The target is a plasmid stabilization protein from Alicyclobacillaceae.

Target sequence: MIEQVLWSLESLRFLQSITSSHFTPDETSIYRRNLMNEIEQKIIVLGTSMPSKEEQYLGTYRVVVDRHKVYYSLDPLGTVAYIESIKHMRMQ

Starting nanobody binder, numbered sequentially along the chain: EVQLVESGGGQVETGGSLRLSCQASGSTFEDFYVAWFRQRPGKEREFVATISVIFGEATYGSSVKGRFTISRDNAKSTVYLQMNSLKPEDTAVYYCYAHRFGIDSWGQGTQVTVSS

Predicted starting complex, target first:
Amino acid sequence: MIEQVLWSLESLRFLQSITSSHFTPDETSIYRRNLMNEIEQKIIVLGTSMPSKEEQYLGTYRVVVDRHKVYYSLDPLGTVAYIESIKHMRMQ
Amino acid sequence: EVQLVESGGGQVETGGSLRLSCQASGSTFEDFYVAWFRQRPGKEREFVATISVIFGEATYGSSVKGRFTISRDNAKSTVYLQMNSLKPEDTAVYYCYAHRFGIDSWGQGTQVTVSS
């Protein structure tokens, strides 16, 4: 059972790049925190149920949260999830 | 491949402090997630602490939060675990772990014993 979710620098930089001309810095910060929480909860719930199908991400798992694709791996004990990549869905 | 060697384990009294080190060799260390796990007597191996790949943001298991501090020195390819306010329940073999997509490595473990 996944107990912890870890963020790479690249995934954190992605979150910090989220901005909007319509939101204050405080509102943007709340959105980022909520997005992180939703990603972590979905990873914990889904675990290994959604293996990635893209060739460059074979061996990882994928969840989609609020138009973001999140790829992650598990440690050998299956208790820690490592976020390997996060991308915003552009089209479709 | 990365090879990991822990050191700094030993015996200490309740309330004491100990600093564990994990020296990495092989691949570029700064590209790895690094973590400490432990196995207490009669228990399954459990998560202790991890630190992000680059900026040093850390996450801790609930039982050690506020008492343990993980850090890394990429120039020395070393990760540290500063353990303060130690309790008998912290007695365990502590393992260093390094992860990058496609690569997982464990150290041999170092014993920490906290006496009453």
């Amino acid at each position: 059972m996944i107990e912890q979710v870890l963020w790479s620098l690249e995934s954190l930089r992605f979150l910090q790049s989220i901005t909007s001309s319509h939101f204050t810095p405080d509102e943007t910060s709340i959105y980022r925190r909520n997005l992180m929480n939703e990603i972590e909860q979905k990873i914990i719930v889904l675990g290994t149920s959604m293996p990635s199908k893209e060739e460059q991400y074979l061996g990882t798992y994928r969840v989609v949260v609020d138009r973001h694709k999140v790829y992650y791996s598990l440690d050998p004990l299956g208790t820690v999830a490592y976020i390997e990549s996060i991308k915003h869905m552009r089209m479709q | 491949e990365v090879q990991l060697v822990e050191s700094g384990g030993g015996q200490v009294e309740t309330g004491g402090s100990l600093r564990l080190s994990c020296q990495a060799s092989g691949s570029t260390f700064e590209d790895f997630y690094v973590a400490w796990f432990r196995q207490r007597p009669g228990k399954e191996r459990e998560f202790v602490a991890t630190i992000s790949v680059i900026f040093g943001e850390a996450t801790y298991g609930s039982s050690v939060k506020g008492r343990f501090t993980i850090s890394r020195d990429n120039a020395k390819s070393t990760v540290y675990l500063q353990m303060n306010s130690l309790k008998p329940e912290d007695t365990a073999v502590y393992y260093c772990y390094a992860h990058r997509f496609g690569i997982d490595s464990w150290g041999q473990g170092t014993q920490v014993t906290v006496s009453s």

All structures and changes in binding described here are computed predictions, and none has been measured.

## Design 1: Val53

What happens to predicted binding if we put serine in place of Val53, in the binder's CDR2?

It improves greatly, and this design becomes the parent sequence. Valine rests against target Ser8, whereas serine only grazes target Trp7, Leu9 and Tyr82. The binder shifts, and its Asp31 meets target Ser8 and Leu9, hydrogen-bonding to the Leu9 backbone. Binder Tyr33, Phe47 and His99 give up contacts, but the smaller side chain seems to allow a better fit overall.

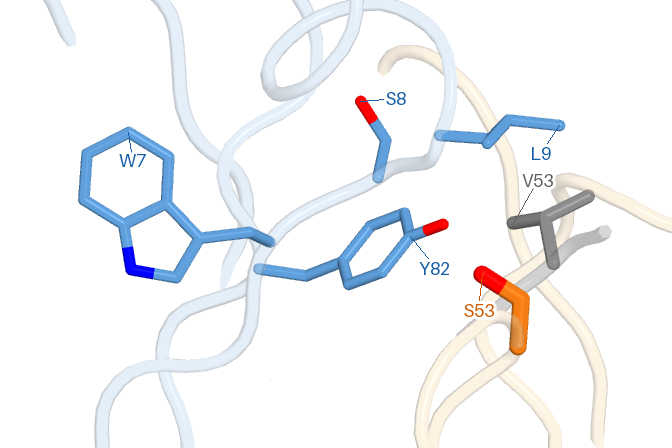
Serine (orange) in place of Val53 (gray), with target Trp7, Ser8, Leu9 and Tyr82 in blue. These views use one predicted model apiece and draw its polar contacts as dashes; the text goes by what most predictions agree on, which may be fewer bonds.

## Design 2: Phe55

Does methionine in place of CDR2's Phe55 enhance predicted binding?

No, it reduces it. Neither side chain touches the target consistently here, so direct contacts do not explain the result. The binder does move, pulling its Asp31 away from target Ser8 and Leu9.

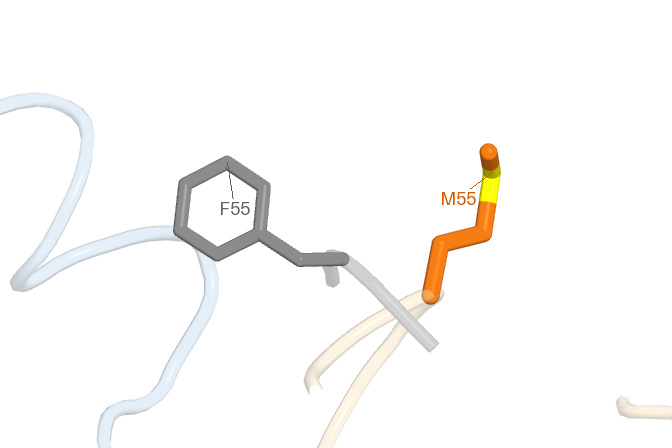
Methionine in place of Phe55, with the old binder overlaid on the new pose and no target residue close enough to show.

## Design 3: Glu30

Is predicted binding lost with isoleucine in place of Glu30, in CDR1?

No, it is roughly preserved, and the parent sequence stays. Both side chains lie against target Leu9, suggesting that this contact does not need a charge. Binder Asp31 loses contacts with target Ser8 and Tyr82 at little apparent cost.

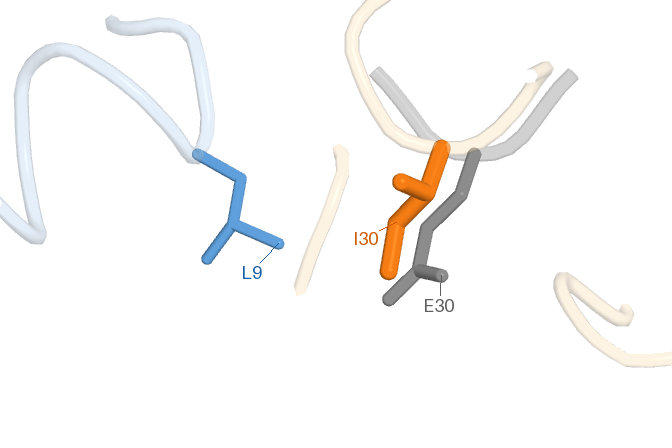
Isoleucine in place of Glu30, beside target Leu9.

## Design 4: Tyr33

Would valine in place of CDR1's Tyr33 strengthen the binder's modelled grip?

No, it weakens it sharply. Tyrosine covers target Leu6, Asp75, Val80 and Tyr82, a largely hydrophobic patch. With valine, no binding position can be predicted reliably; it is probably too short to span that surface.

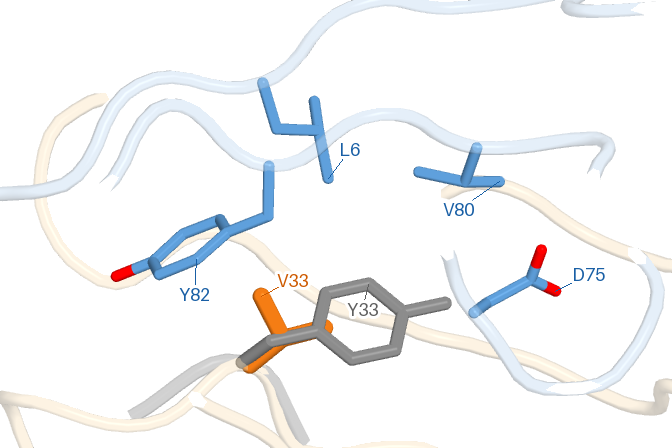
Valine in place of Tyr33, overlaid on the earlier pose with target Leu6, Asp75, Val80 and Tyr82.

## Design 5: Tyr97

Is the design with asparagine in place of Tyr97, at the base of CDR3, predicted to bind worse than the parent sequence?

Yes, worse. Both residues touch target Pro76, but a small polar amide is probably a poorer partner for proline than an aromatic face. Binder Asp31 also loses target Ser8 and Leu9, while binder Tyr33 picks up Ser8.

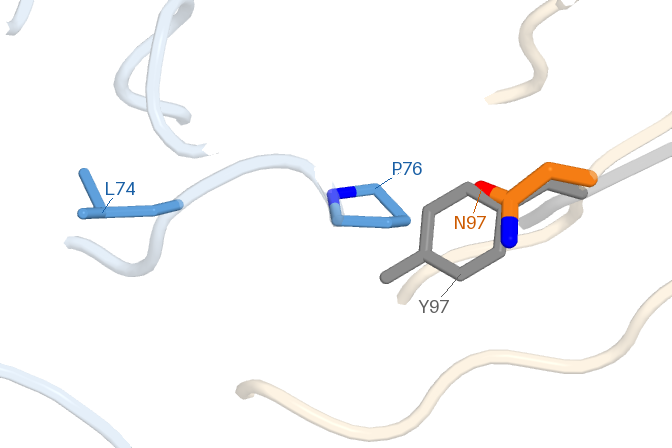
Asparagine in place of Tyr97, near target Leu74 and Pro76.

## Design 6: Gly102

Is there any predicted benefit from glutamine in place of Gly102, in CDR3?

None; it is a liability. Glycine's backbone hydrogen-bonds to target Ser73, while glutamine bonds instead to the backbone of target Leu58. Binder His99 trades its contact with target Tyr82 for hydrogen bonds to Ser73 and Glu84. Adding a side chain may disturb how the loop sits.

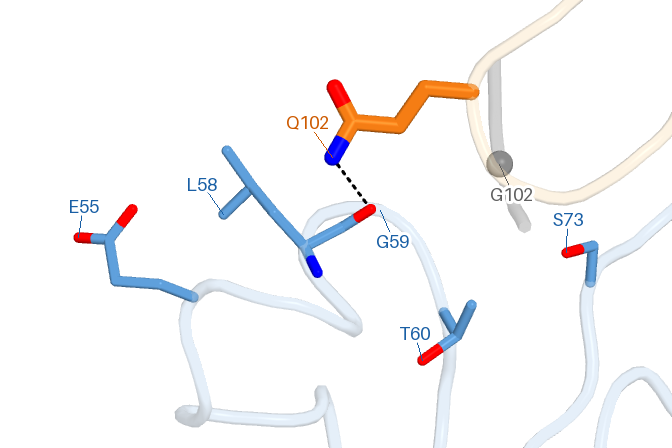
Glutamine in place of Gly102, near target Leu58, Gly59, Thr60 and Ser73.

## Design 7: Tyr97

What happens to computed binding with arginine in place of Tyr97?

It gets much weaker. The binder adopts a different pose, in which arginine hydrogen-bonds to the backbone of target Val45 and the contact with target Pro76 is gone. A flexible, charged side chain seems a poor substitute for the ring.

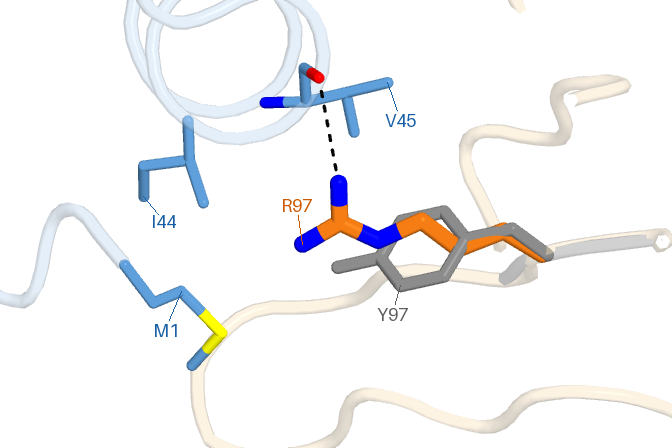
Arginine in place of Tyr97, with the old binder overlaid on the new pose near target Met1, Ile44 and Val45.

## Design 8: Thr59

Does serine in place of CDR2's Thr59 enhance predicted binding?

No, it reduces it greatly. Both residues touch and hydrogen-bond to target Gln4, so the local contacts do not account for the drop. The binder shifts and its Asp31 leaves target Ser8 and Leu9; threonine's methyl group may help hold the orientation.

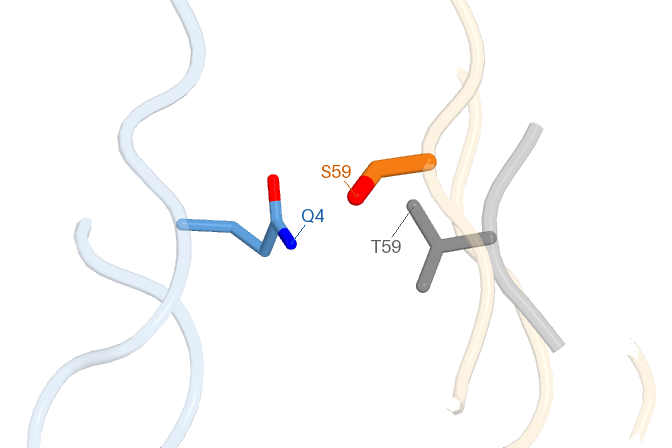
Serine in place of Thr59, beside target Gln4.

## Design 9: Asp31

Is predicted binding lost with asparagine in place of Asp31, in CDR1?

No, it is gained, and this design becomes the parent sequence. Aspartate touches target Ser8 and Leu9 but places a negative charge near target Glu10. Asparagine gives up the Ser8 and Leu9 contacts and a side-chain bond to target Tyr82. It still hydrogen-bonds to the Glu10 backbone and, through its own backbone, to Tyr82. Relief of charge repulsion is the likely advantage.

In the binder's CDR3, Phe101 gains contact with target Thr60, and His99 takes over from Gly102 in hydrogen-bonding to target Ser73.

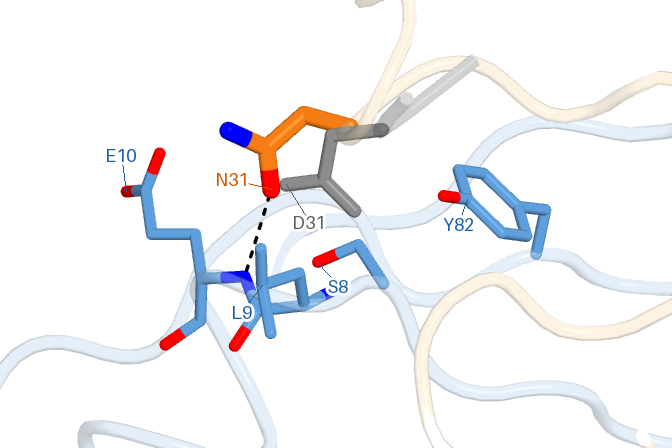
Asparagine in place of Asp31, with target Ser8, Leu9, Glu10 and Tyr82.

## Design 10: Gly102

Would proline in place of Gly102 strengthen the modelled grip?

No, it weakens it. Glycine now skims target Gly59, Thr60, Ser73 and Glu84, while proline makes no lasting contact. The binder shifts, and its Glu30 and Asn31 lose their hold on target Leu9, Glu10 and Tyr82. Proline's ring may prevent a loop shape that glycine allows.

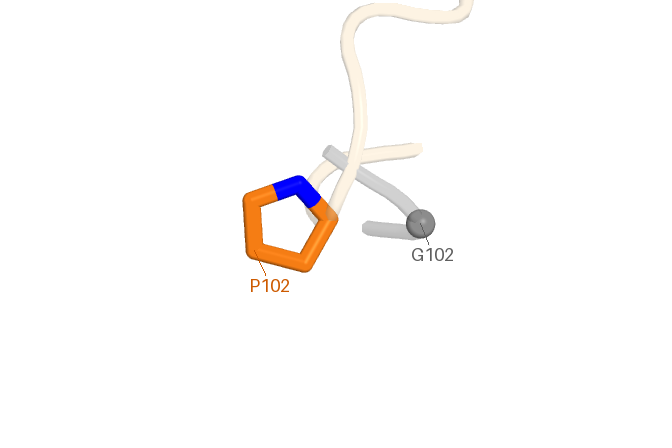
Proline in place of Gly102, with the old binder overlaid on the new pose and no target residue within range.

## Design 11: His99

Is the design with phenylalanine in place of CDR3's His99 predicted to bind worse than the parent sequence?

No, they are comparable, and the parent sequence stays. Histidine hydrogen-bonds to target Ser73 and leans on Tyr82. Phenylalanine lacks that bond but touches target Ser73, Leu74, Tyr82 and Glu84, while the backbone of binder Gly102 bonds to Ser73 and Glu84. The gains and losses appear to balance.

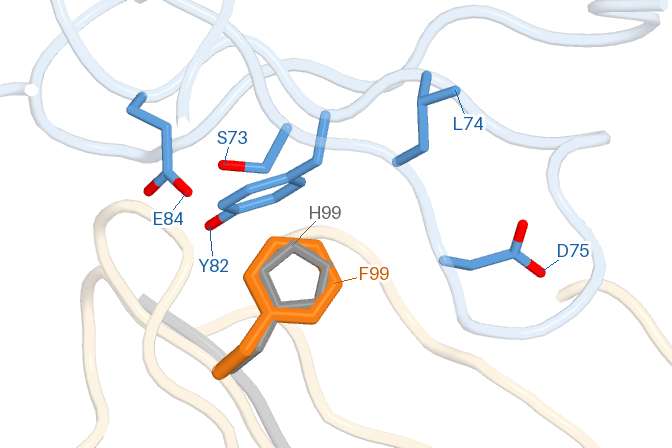
Phenylalanine in place of His99, among target Ser73, Leu74, Tyr82 and Glu84.

## Design 12: Tyr33

Is any binding benefit expected from phenylalanine in place of Tyr33?

None; it is a serious liability. The ring keeps target Leu6 and Tyr82 but exchanges Asp75 and Val80 for Trp7 and Ser8. The binder shifts, breaking its Glu30 and Asn31 contacts. Only a hydroxyl is removed, so that group probably helps seat the ring, although no hydrogen bond from it is seen in the parent sequence.

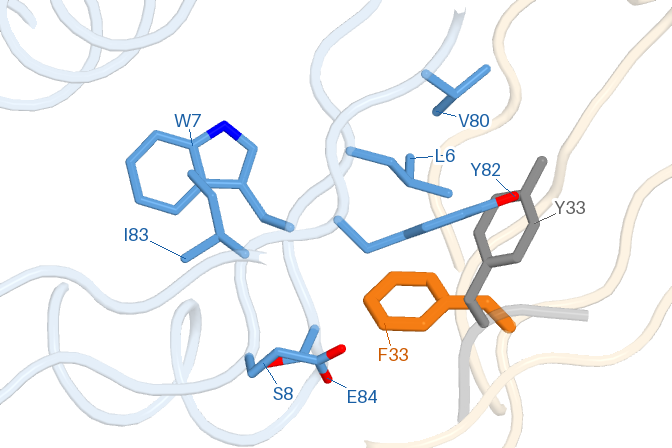
Phenylalanine in place of Tyr33, near target Leu6, Trp7, Ser8, Val80 and Tyr82.

## Design 13: Tyr97

What happens to predicted binding if we go with threonine in place of Tyr97?

It gets far weaker. Tyrosine lies against target Pro76, whereas the threonine design has no dependable pose. Together with asparagine and arginine, this suggests that the aromatic ring matters here.

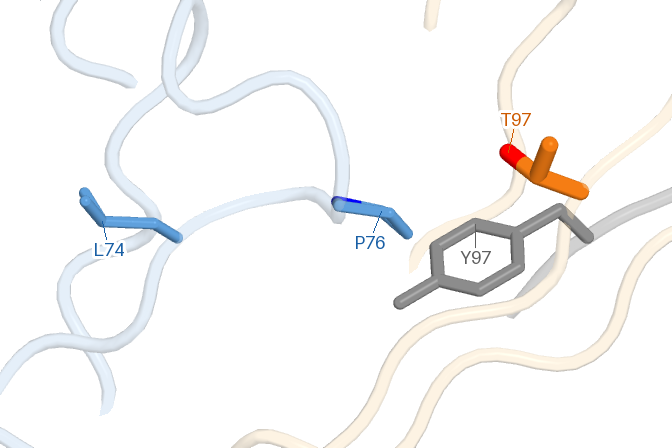
Threonine in place of Tyr97, with target Leu74 and Pro76.

## Design 14: Ile54

Does leucine in place of CDR2's Ile54 enhance computed binding?

No, it is essentially unaltered, and the mutation is not kept. Isoleucine touches target Leu9, and leucine touches Leu12 on the same helix. One hydrophobic contact seems as useful as the other.

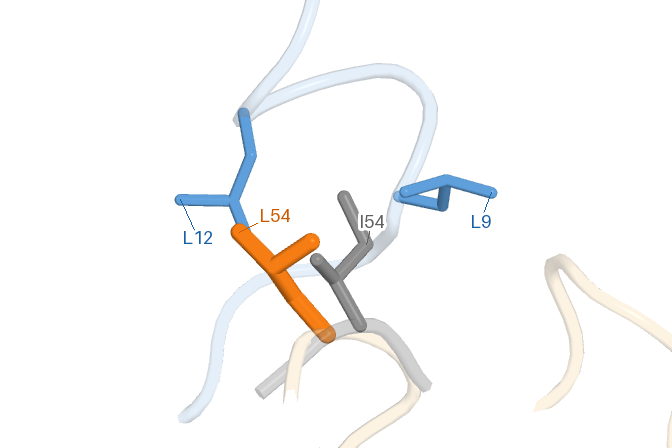
Leucine in place of Ile54, beside target Leu9 and Leu12.

## Design 15: Arg100

Is predicted binding lost with aspartate in place of Arg100, in CDR3?

Yes, it declines steeply. Arginine forms salt bridges with target Glu10 and Glu84 and hydrogen-bonds to the Glu84 backbone. With aspartate, the binder's placement becomes uncertain. Reversing the charge presumably turns attraction into repulsion.

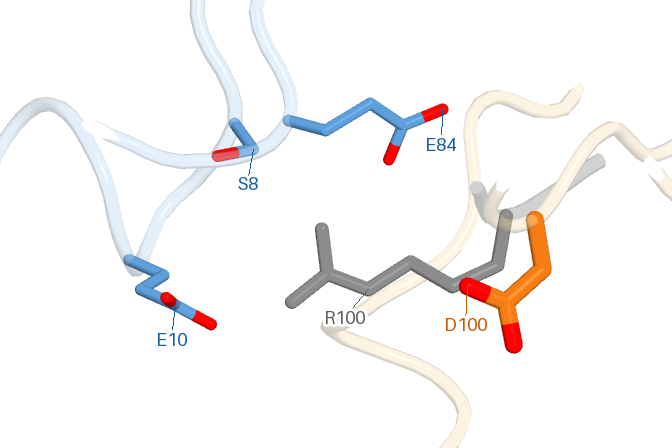
Aspartate in place of Arg100, overlaid on the earlier pose with target Ser8, Glu10 and Glu84.

## Design 16: Phe101

Would alanine in place of CDR3's Phe101 strengthen the predicted grip?

No, it weakens it severely. Phenylalanine nestles against target Tyr57, Thr60, Glu84 and Ser85, and its backbone hydrogen-bonds to Glu84. The alanine design yields no trustworthy pose, probably because a methyl group cannot fill the space the ring leaves.

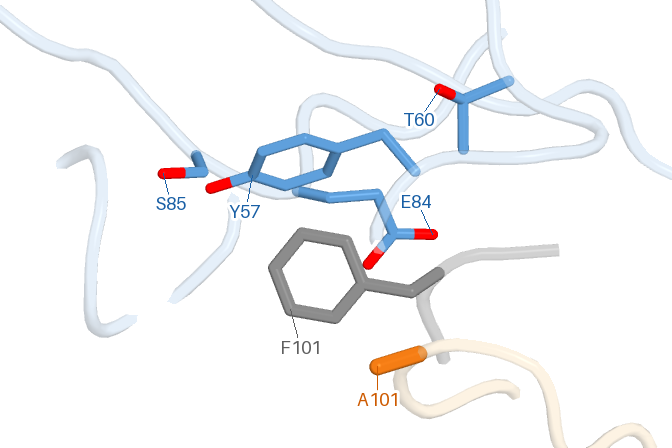
Alanine in place of Phe101, with target Tyr57, Thr60, Glu84 and Ser85.

## Design 17: Gly102

Is the design with threonine in place of Gly102 expected to bind worse than the parent sequence?

Yes, much worse. Threonine merely brushes target Leu58, instead of glycine's light contacts around Ser73. Binder His99 loses target Tyr82 despite gaining a bond to Glu84, and binder Phe101 loses target Ser85. As with glutamine and proline, the loop seems to need glycine's small size or flexibility.

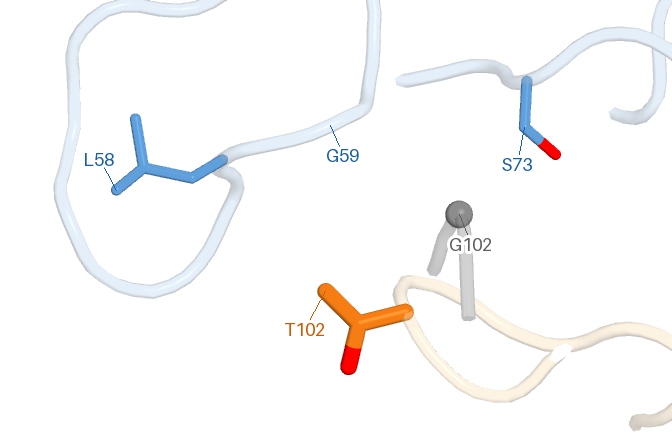
Threonine in place of Gly102, near target Leu58, Gly59 and Ser73.

## Design 18: Ile54

Is there any predicted benefit from histidine in place of Ile54?

No clear benefit and no harm, so the parent sequence stays. Histidine keeps the contact with target Leu9 and adds Leu12. This position appears to accept varied side chains that can lie along the helix.

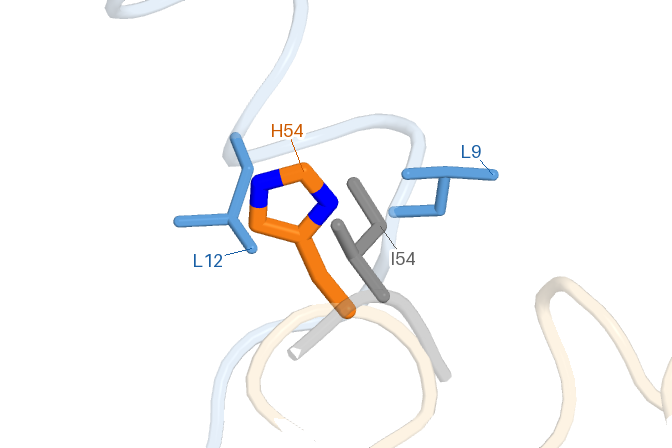
Histidine in place of Ile54, beside target Leu9 and Leu12.

## What the target favors

The best design overall carries serine in place of Val53 and asparagine in place of Asp31. It is predicted to bind far better than the starting nanobody, with moderate confidence in the modelled interface.

Final sequence: EVQLVESGGGQVETGGSLRLSCQASGSTFENFYVAWFRQRPGKEREFVATISSIFGEATYGSSVKGRFTISRDNAKSTVYLQMNSLKPEDTAVYYCYAHRFGIDSWGQGTQVTVSS

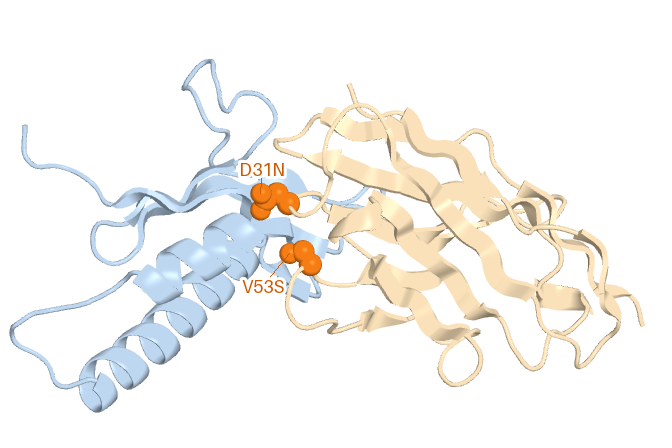
The final complex, with the target pale blue, the binder pale orange and the side chains that differ from the start as orange spheres.

The predictions favor aromatic anchors: binder Tyr33, hydroxyl included, over target Leu6, Asp75, Val80 and Tyr82; binder Tyr97 against target Pro76; and binder Phe101 beside target Tyr57 and Thr60. Near the target's acidic Glu10 and Glu84, they favor positively charged Arg100 and neutral Asn31 on the binder.

They also favor small Ser53, Gly102 and the original Thr59 and Phe55, which may act by positioning the binder. Binder positions 30, 54 and 99 tolerate the mutations tried, without gain. The changes to avoid are removing the anchoring rings, placing negative charge near those target glutamates and giving position 102 a side chain.